Biochemist: The target is a DHHA1 domain-containing protein from Eubacteriales, and the site spans helices, loops and strands.

Target sequence: MALLAVKFNDKINLVFACSKNLKDINMGVLLKDAINLIDGKGGGSKVLAQGGGKNNGNLEATLDYAFMKIEKTL

Starting nanobody: QVQLVESGGGLVQAGGSLRLSCAASGFTGPIVHMYWYRQAPGKEREWVAAIYGSEGTPRYADSVKGRFTISRDNAKNTVYLQMNSLKPEDTAVYYCNVNVQYSADRYRNYWGQGTQVTVSA

Co-folded model of the target and the binder:
């Protein structure tokens, strides 16, 4: 499972990926929920999602939110 | 226009307590998430605490777990940070941030101007 972020200037790009054997996790749903924290848009499949948003200071909280949602699913 | 007003900062001795408040107004949709950040001189701003969703799921940075408590009052659109067992390394300007839903899939993040917390030895 990978929750990746790249900062460049005033932008943040997110890539969320997981193995397909993690049946209860949906990266598309997770990313759509989390990406709003950086004023962004994105989506994808159950196993791979990506999107982009603003470098607004919320990256750490965005990743924490995503980890929290995964912890509650497992 | 959206306004966030932090209050409750000040000077306190180590081991003491402060309670920060941040009142949000001027937005047209619900506040979804609320946060506290802090920035000490010469350092990058760091996340301190979050309260996720209207049901209020709290999360904390490791450096403050067990000492700080975040809460929200939905009727007042206000987020609080109760800071106990304060240490000199907690000295910083504390900022609130709120995530507001404007429409079904549109969100905005707003920042306050900050309130100074100084913890003396």
């Amino acid at each position: 499972m990978a929750l990746l972020a790249v900062k460049f200037n005033d932008k943040i790009n997110l890539v969320f990926a997981c193995s397909k054997n993690l049946k209860d996790i949906n990266m598309g749903v997770l990313l759509k929920d989390a990406i709003n924290l950086i004023d962004g848009k994105g989506g994808g499949s159950k196993v791979l999602a990506q999107g982009g948003g603003k470098n607004n200071g919320n990256l750490e909280a965005t990743l924490d939110y995503a980890f929290m949602k995964i912890e509650k699913t497992l | 226009q959206v306004q966030l007003v932090e209050s409750g900062g000040g000077l306190v001795q180590a081991g003491g307590s402060l309670r920060l408040s941040c009142a949000a107004s001027g937005f047209t949709g619900p506040i979804v998430h609320m946060y506290w950040y802090r920035q000490a001189p010469g350092k990058e701003r760091e996340w301190v605490a979050a309260i996720y969703g209207s049901e209020g799921t709290p999360r904390y940075a490791d450096s403050v777990k067990g000492r700080f408590t975040i809460s929200r009052d939905n009727a007042k659109n206000t987020v609080y940070l109760q800071m106990n067992s304060l240490k000199p390394e907690d000295t910083a300007v504390y900022y609130c941030n709120v995530n507001v839903q404007y429409s079904a899939d549109r969100y905005r993040n707003y920042w306050g101007q900050g309130t100074q917390v100084t913890v003396s030895a």

Structural biologist: Structures and effects on binding are all computed here, not measured. Numbering runs sequentially along each chain, without an antibody scheme.

Biochemist: What does Tyr35Glu + Tyr52Pro do to the nanobody?

Structural biologist: Tyr35, in CDR1, touches target Ala61. Tyr52, in CDR2, lies against a target helix at Tyr65 and Met68, hydrogen-bonding to Asp64 and the backbones of Ala61 and Tyr65. Predicted affinity is lower. No reliable pose emerges, perhaps because two rings covering that helix are gone.

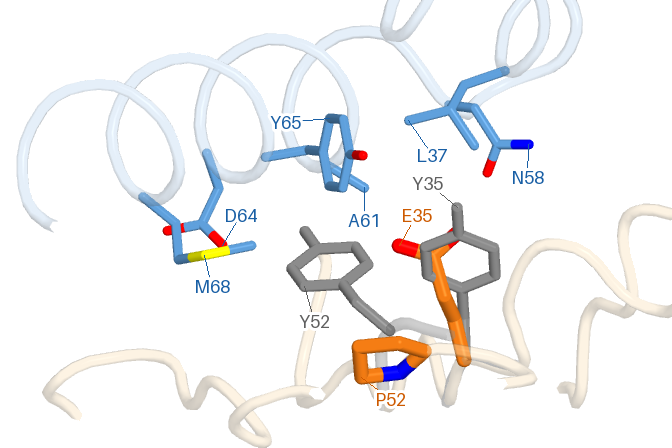
Tyr35Glu + Tyr52Pro overlaid on the starting pose near target Ala61 and Tyr65, with old side chains gray, new ones orange and target residues blue. Dashes in these pictures mark polar contacts in a single prediction; a bond that most other predictions lack is treated as absent in the text.

Biochemist: And His33Tyr + Tyr52Phe?

Structural biologist: His33, in CDR1, shares target Tyr65 with Tyr52. The pair is predicted to diminish binding. The pose is uncertain; losing Tyr52's hydroxyl or enlarging residue 33 could be responsible.

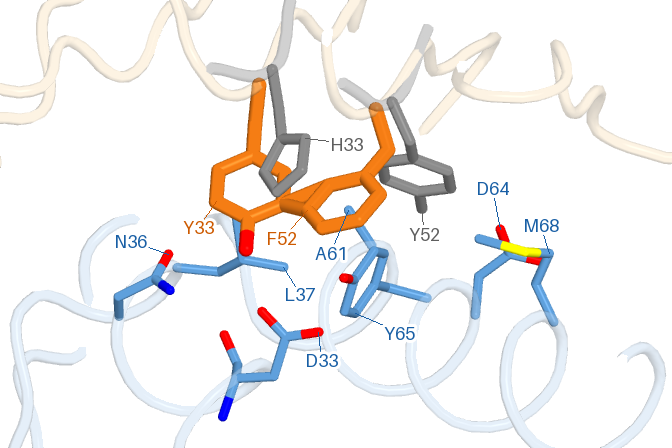
His33Tyr + Tyr52Phe overlaid on the starting pose, near target Leu37, Asp64 and Tyr65.

Biochemist: What about Tyr52Phe + Arg59Tyr?

Structural biologist: Arg59, in CDR2, forms salt bridges with target Asp64 and Glu71 and touches Met68. The predicted effect is negative. The mutant cannot be placed reliably, but phenylalanine lacks the hydroxyl and tyrosine the charge that probably suit this acidic patch.

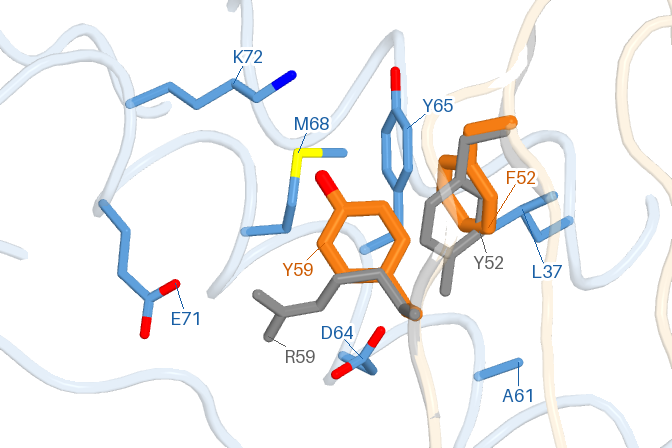
Tyr52Phe + Arg59Tyr overlaid on the starting pose, near target Asp64 and Glu71.

Biochemist: How does Tyr52Arg + Asn97Ser fare?

Structural biologist: Besides the helix-binding tyrosine, this replaces CDR3's Asn97, which grazes target Asn58. It is predicted to be damaging. Without a dependable pose, I can only suggest that flexible arginine substitutes poorly for the ring.

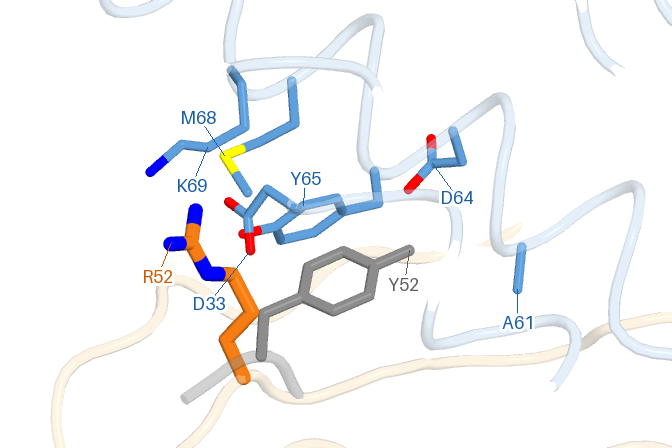
Tyr52Arg overlaid on the starting pose, near target Asp64 and Met68.

Biochemist: And Tyr35Phe?

Structural biologist: Tyr35 rests on target Ala61. Removing its hydroxyl is predicted to boost binding, making this the current lead. Phenylalanine touches target Leu37 as well as Ala61, so a nonpolar ring seems to fit when the hydroxyl has no target partner.

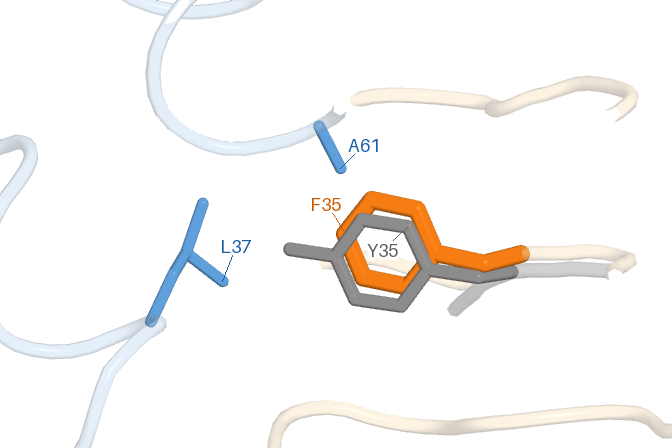
Tyr35Phe beside target Leu37 and Ala61.

Biochemist: What does Arg59Leu + Tyr107Gln do to that lead?

Structural biologist: Arg59 bridges the target's two carboxylates, while Tyr107, in CDR3, leans on target Asn36. Predicted affinity is much lower. No convincing pose results; lost salt bridges and lost aromatic packing could both contribute.

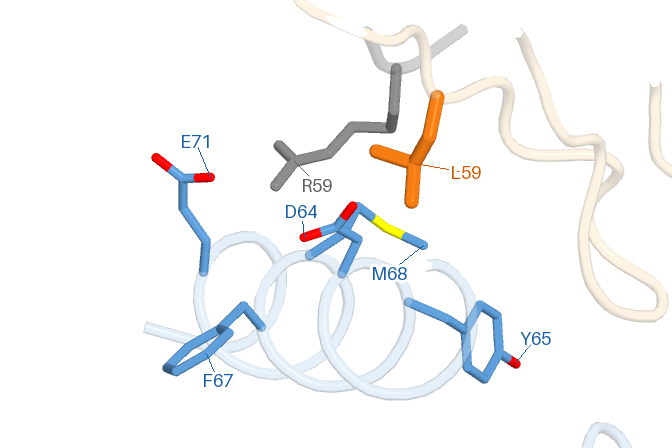
Arg59Leu beside target Asp64, Met68 and Glu71.

Biochemist: And Thr57Ser + Asn97Thr?

Structural biologist: In the current lead, CDR2's Thr57 touches target Met68 and hydrogen-bonds to Lys72, while Asn97 hydrogen-bonds to target Asn58. The pair is predicted to be tolerated, with essentially no change, and is not kept. Serine only brushes Lys72, and threonine Asn58, suggesting those hydrogen bonds add little.

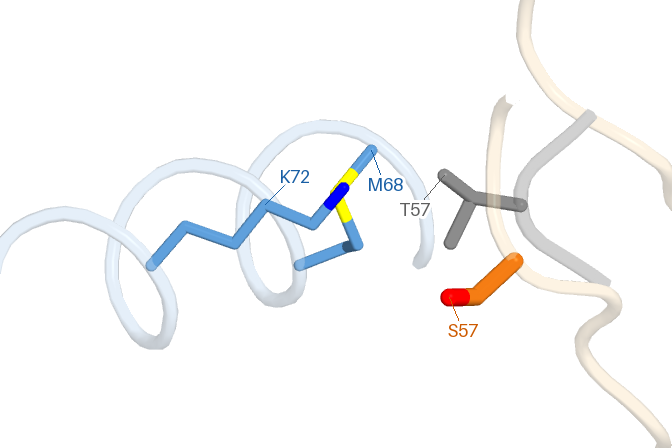
Thr57Ser beside target Met68 and Lys72.

Biochemist: What about Arg108Asn + Asn109Thr, in CDR3?

Structural biologist: Arg108 has no consistent partner; Asn109 hydrogen-bonds to target Asp39 and the backbones of Asn36 and Leu37. The mutant is predicted to be advantageous and becomes the current lead. Asn108 hydrogen-bonds to target Lys54, and Thr109 to target Asp39 and Asn56. Nearby, binder Asn99 trades packing against target Leu37 for hydrogen bonds to Asn36 and Asp39, and binder Asp105 gains a salt bridge with target Lys41. The loop probably fits this polar surface better, though neither mutation can be credited alone.

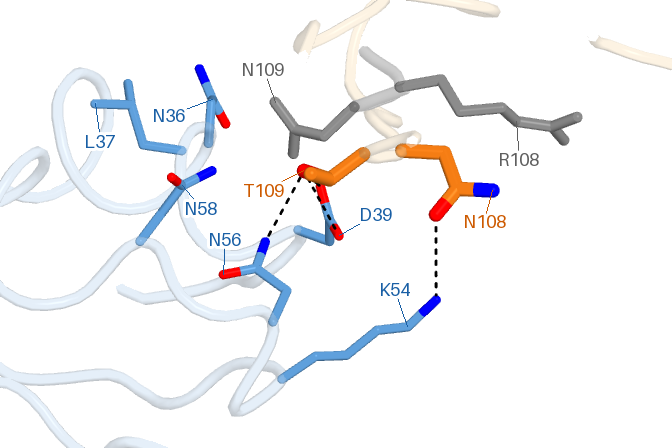
Arg108Asn + Asn109Thr beside target Asp39, Lys54 and Asn56.

Biochemist: And Arg59Ala + Tyr107Val?

Structural biologist: Arg59 retains its salt bridges, and Tyr107 now also hydrogen-bonds to target Asn36. The predicted effect is strongly negative. New contacts are uncertain, but both replacements are shorter and nonpolar, presumably leaving those partners unsatisfied.

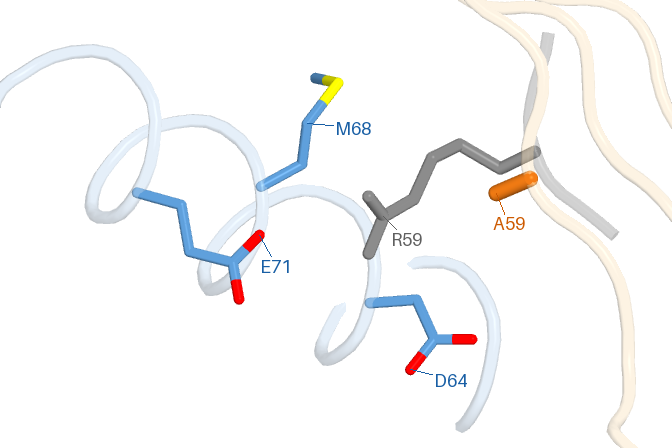
Arg59Ala beside target Asp64, Met68 and Glu71.

Biochemist: How about Tyr52Glu + Asn108Ser?

Structural biologist: Tyr52 holds the target helix around Asp64, and Asn108 reaches target Lys54. This is predicted to diminish binding sharply. The pose is unresolved; glutamate may repel Asp64, and serine may fall short of Lys54.

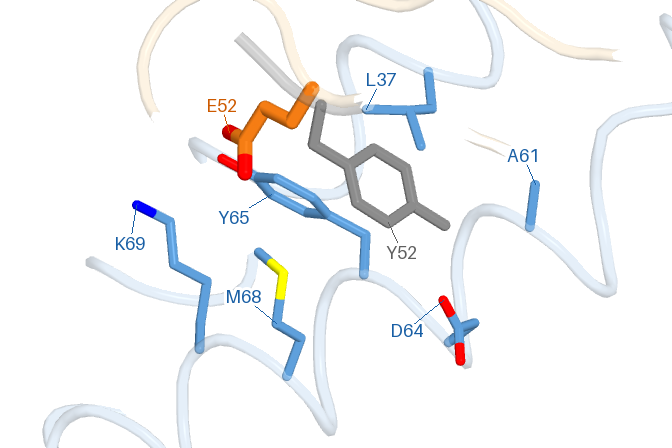
Tyr52Glu overlaid on the lead's pose, near target Asp64 and Tyr65.

Biochemist: And Tyr52Thr by itself?

Structural biologist: The tyrosine contacts target Ala61, Asp64, Tyr65 and Met68. Predicted affinity is far lower. No trustworthy pose emerges, but a hydroxyl alone appears insufficient without the ring's reach and packing surface.

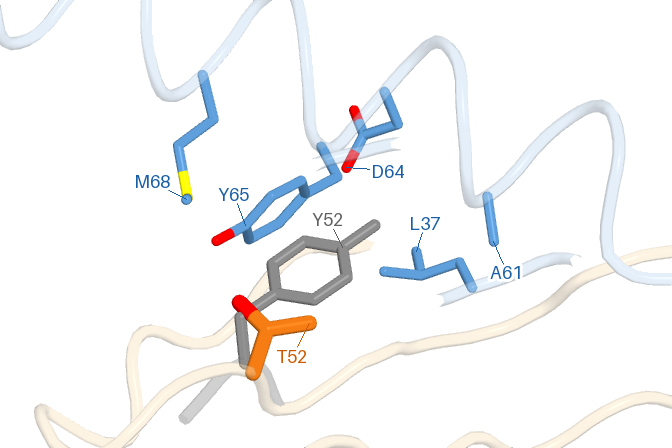
Tyr52Thr overlaid on the lead's pose, near target Ala61, Asp64 and Met68.

Biochemist: What happens with Phe35Tyr + Asn97Gly?

Structural biologist: Phe35 touches target Leu37 and Ala61, and Asn97 hydrogen-bonds to target Asn58. The predicted effect is positive, so this becomes the current lead. Gly97 makes no lasting contact, while the restored Tyr35 takes over the bond to Asn58 and sits against it and Ala61. Framework Tyr37 gains contacts with target Gly57, Asn58 and Ala61, although CDR3 loses some, including Tyr107's hydrogen bond. Phenylalanine is favored earlier, alongside Asn97, so glycine may make room for tyrosine's hydroxyl, but no mutant isolates that effect.

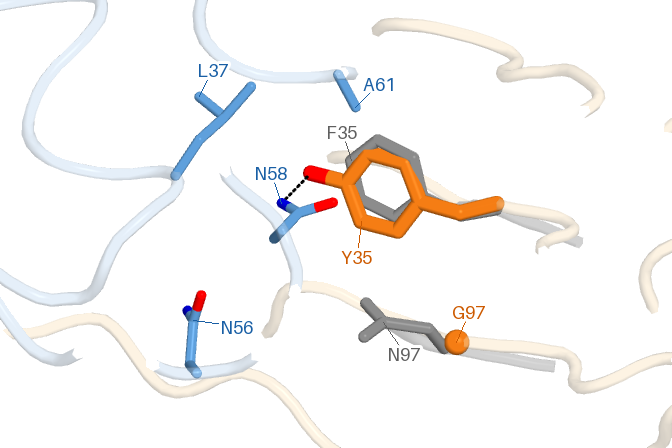
Phe35Tyr + Asn97Gly beside target Leu37, Asn58 and Ala61.

Biochemist: And Tyr107Gln alone?

Structural biologist: Tyr107 now simply rests against target Asn36. The mutation is predicted to be severely damaging. Glutamine just skims target Asp39, and Thr109 loses its hydrogen bond to target Asn56. New hydrogen bonds from binder Tyr52, Thr57 and Asn108 fail to compensate, suggesting that the ring helps seat CDR3.

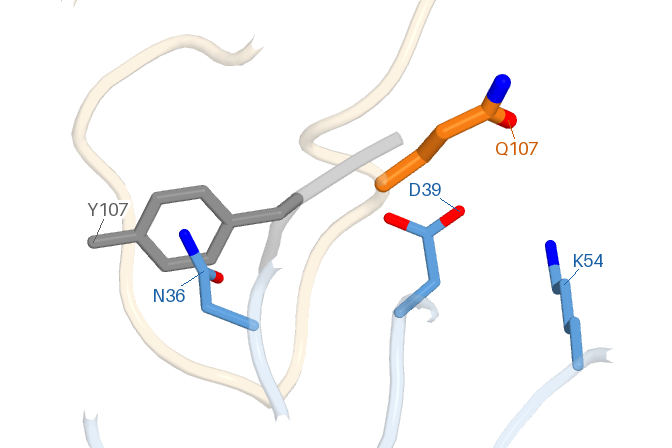
Tyr107Gln beside target Asn36, Asp39 and Lys54.

Biochemist: What about Tyr35Ser + Tyr52Trp?

Structural biologist: Tyr35 engages target Asn58 and Ala61, and Tyr52 the helix. Predicted affinity is much lower. With no credible pose, I can only infer that serine leaves a gap or tryptophan crowds the helix.

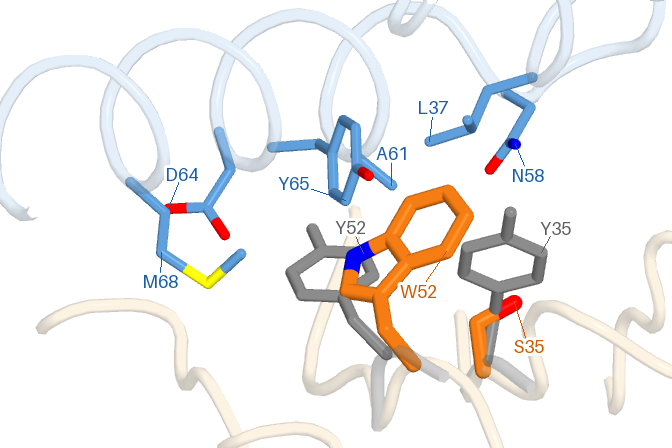
Tyr35Ser + Tyr52Trp overlaid on the lead's pose, near target Asn58, Ala61 and Tyr65.

Biochemist: And Asn99Arg + Thr109Asn?

Structural biologist: In CDR3, Asn99 hydrogen-bonds to target Asn36's backbone, and Thr109 to target Asp39 and Asn56. The pair is predicted to diminish binding greatly. Its placement is uncertain. Arginine may be too bulky, and restoring Asn109 may undo the loop's polar network.

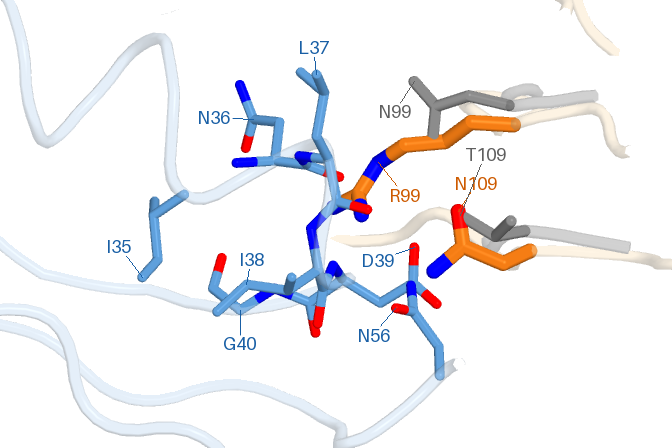
Asn99Arg + Thr109Asn overlaid on the lead's pose, near target Asn36, Asp39 and Asn56.

Biochemist: How does Tyr52Arg fare alone?

Structural biologist: Tyr52 still hydrogen-bonds to target Ala61 and Asp64 and covers Tyr65 and Met68. The predicted effect is strongly negative. There is no reliable pose, but a positive charge near Asp64 apparently cannot replace the ring and hydroxyl.

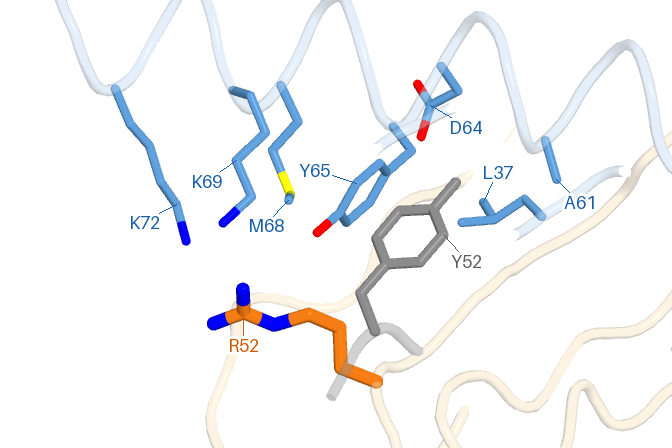
Tyr52Arg overlaid on the lead's pose, near target Asp64, Tyr65 and Met68.

Biochemist: Which design is best overall?

Structural biologist: The one carrying Asn97Gly + Arg108Asn + Asn109Thr, with position 35 back to tyrosine. Its modelled interface is confident, and its predicted affinity is far higher than the starting nanobody's.

Final sequence: QVQLVESGGGLVQAGGSLRLSCAASGFTGPIVHMYWYRQAPGKEREWVAAIYGSEGTPRYADSVKGRFTISRDNAKNTVYLQMNSLKPEDTAVYYCGVNVQYSADRYNTYWGQGTQVTVSA

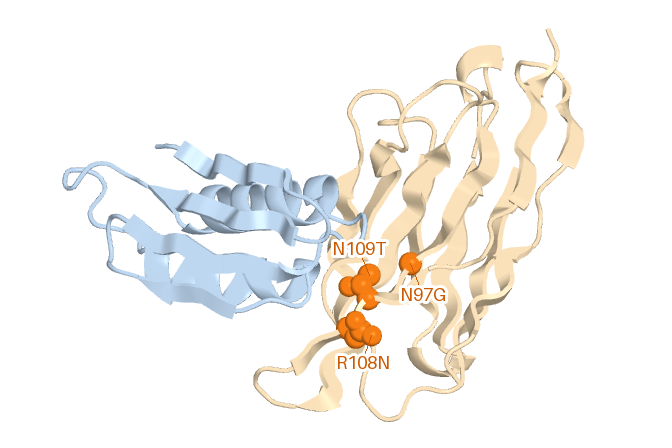
The final complex, with the target pale blue, the binder pale orange and side chains differing from the start as orange spheres.

Biochemist: So what does this target want from a binder?

Structural biologist: Along the target helix, the predictions favor Tyr52, offering both ring and hydroxyl, and positively charged Arg59 facing target Asp64 and Glu71, though Arg59 changes only in double mutants. Framework Tyr37 and Trp47 add aromatic contacts around target Ala61 but are never varied. Position 35 suits an aromatic ring: phenylalanine alongside Asn97, or tyrosine paired with Gly97.

In CDR3, they favor aromatic Tyr107 against target Asn36, and compact polar residues at 99, 108 and 109 that hydrogen-bond to target Asn36, Lys54, Asp39 and Asn56. They argue against replacing Tyr52 or Tyr107, removing Arg59's charge, or assuming that extra hydrogen bonds will repay lost aromatic packing.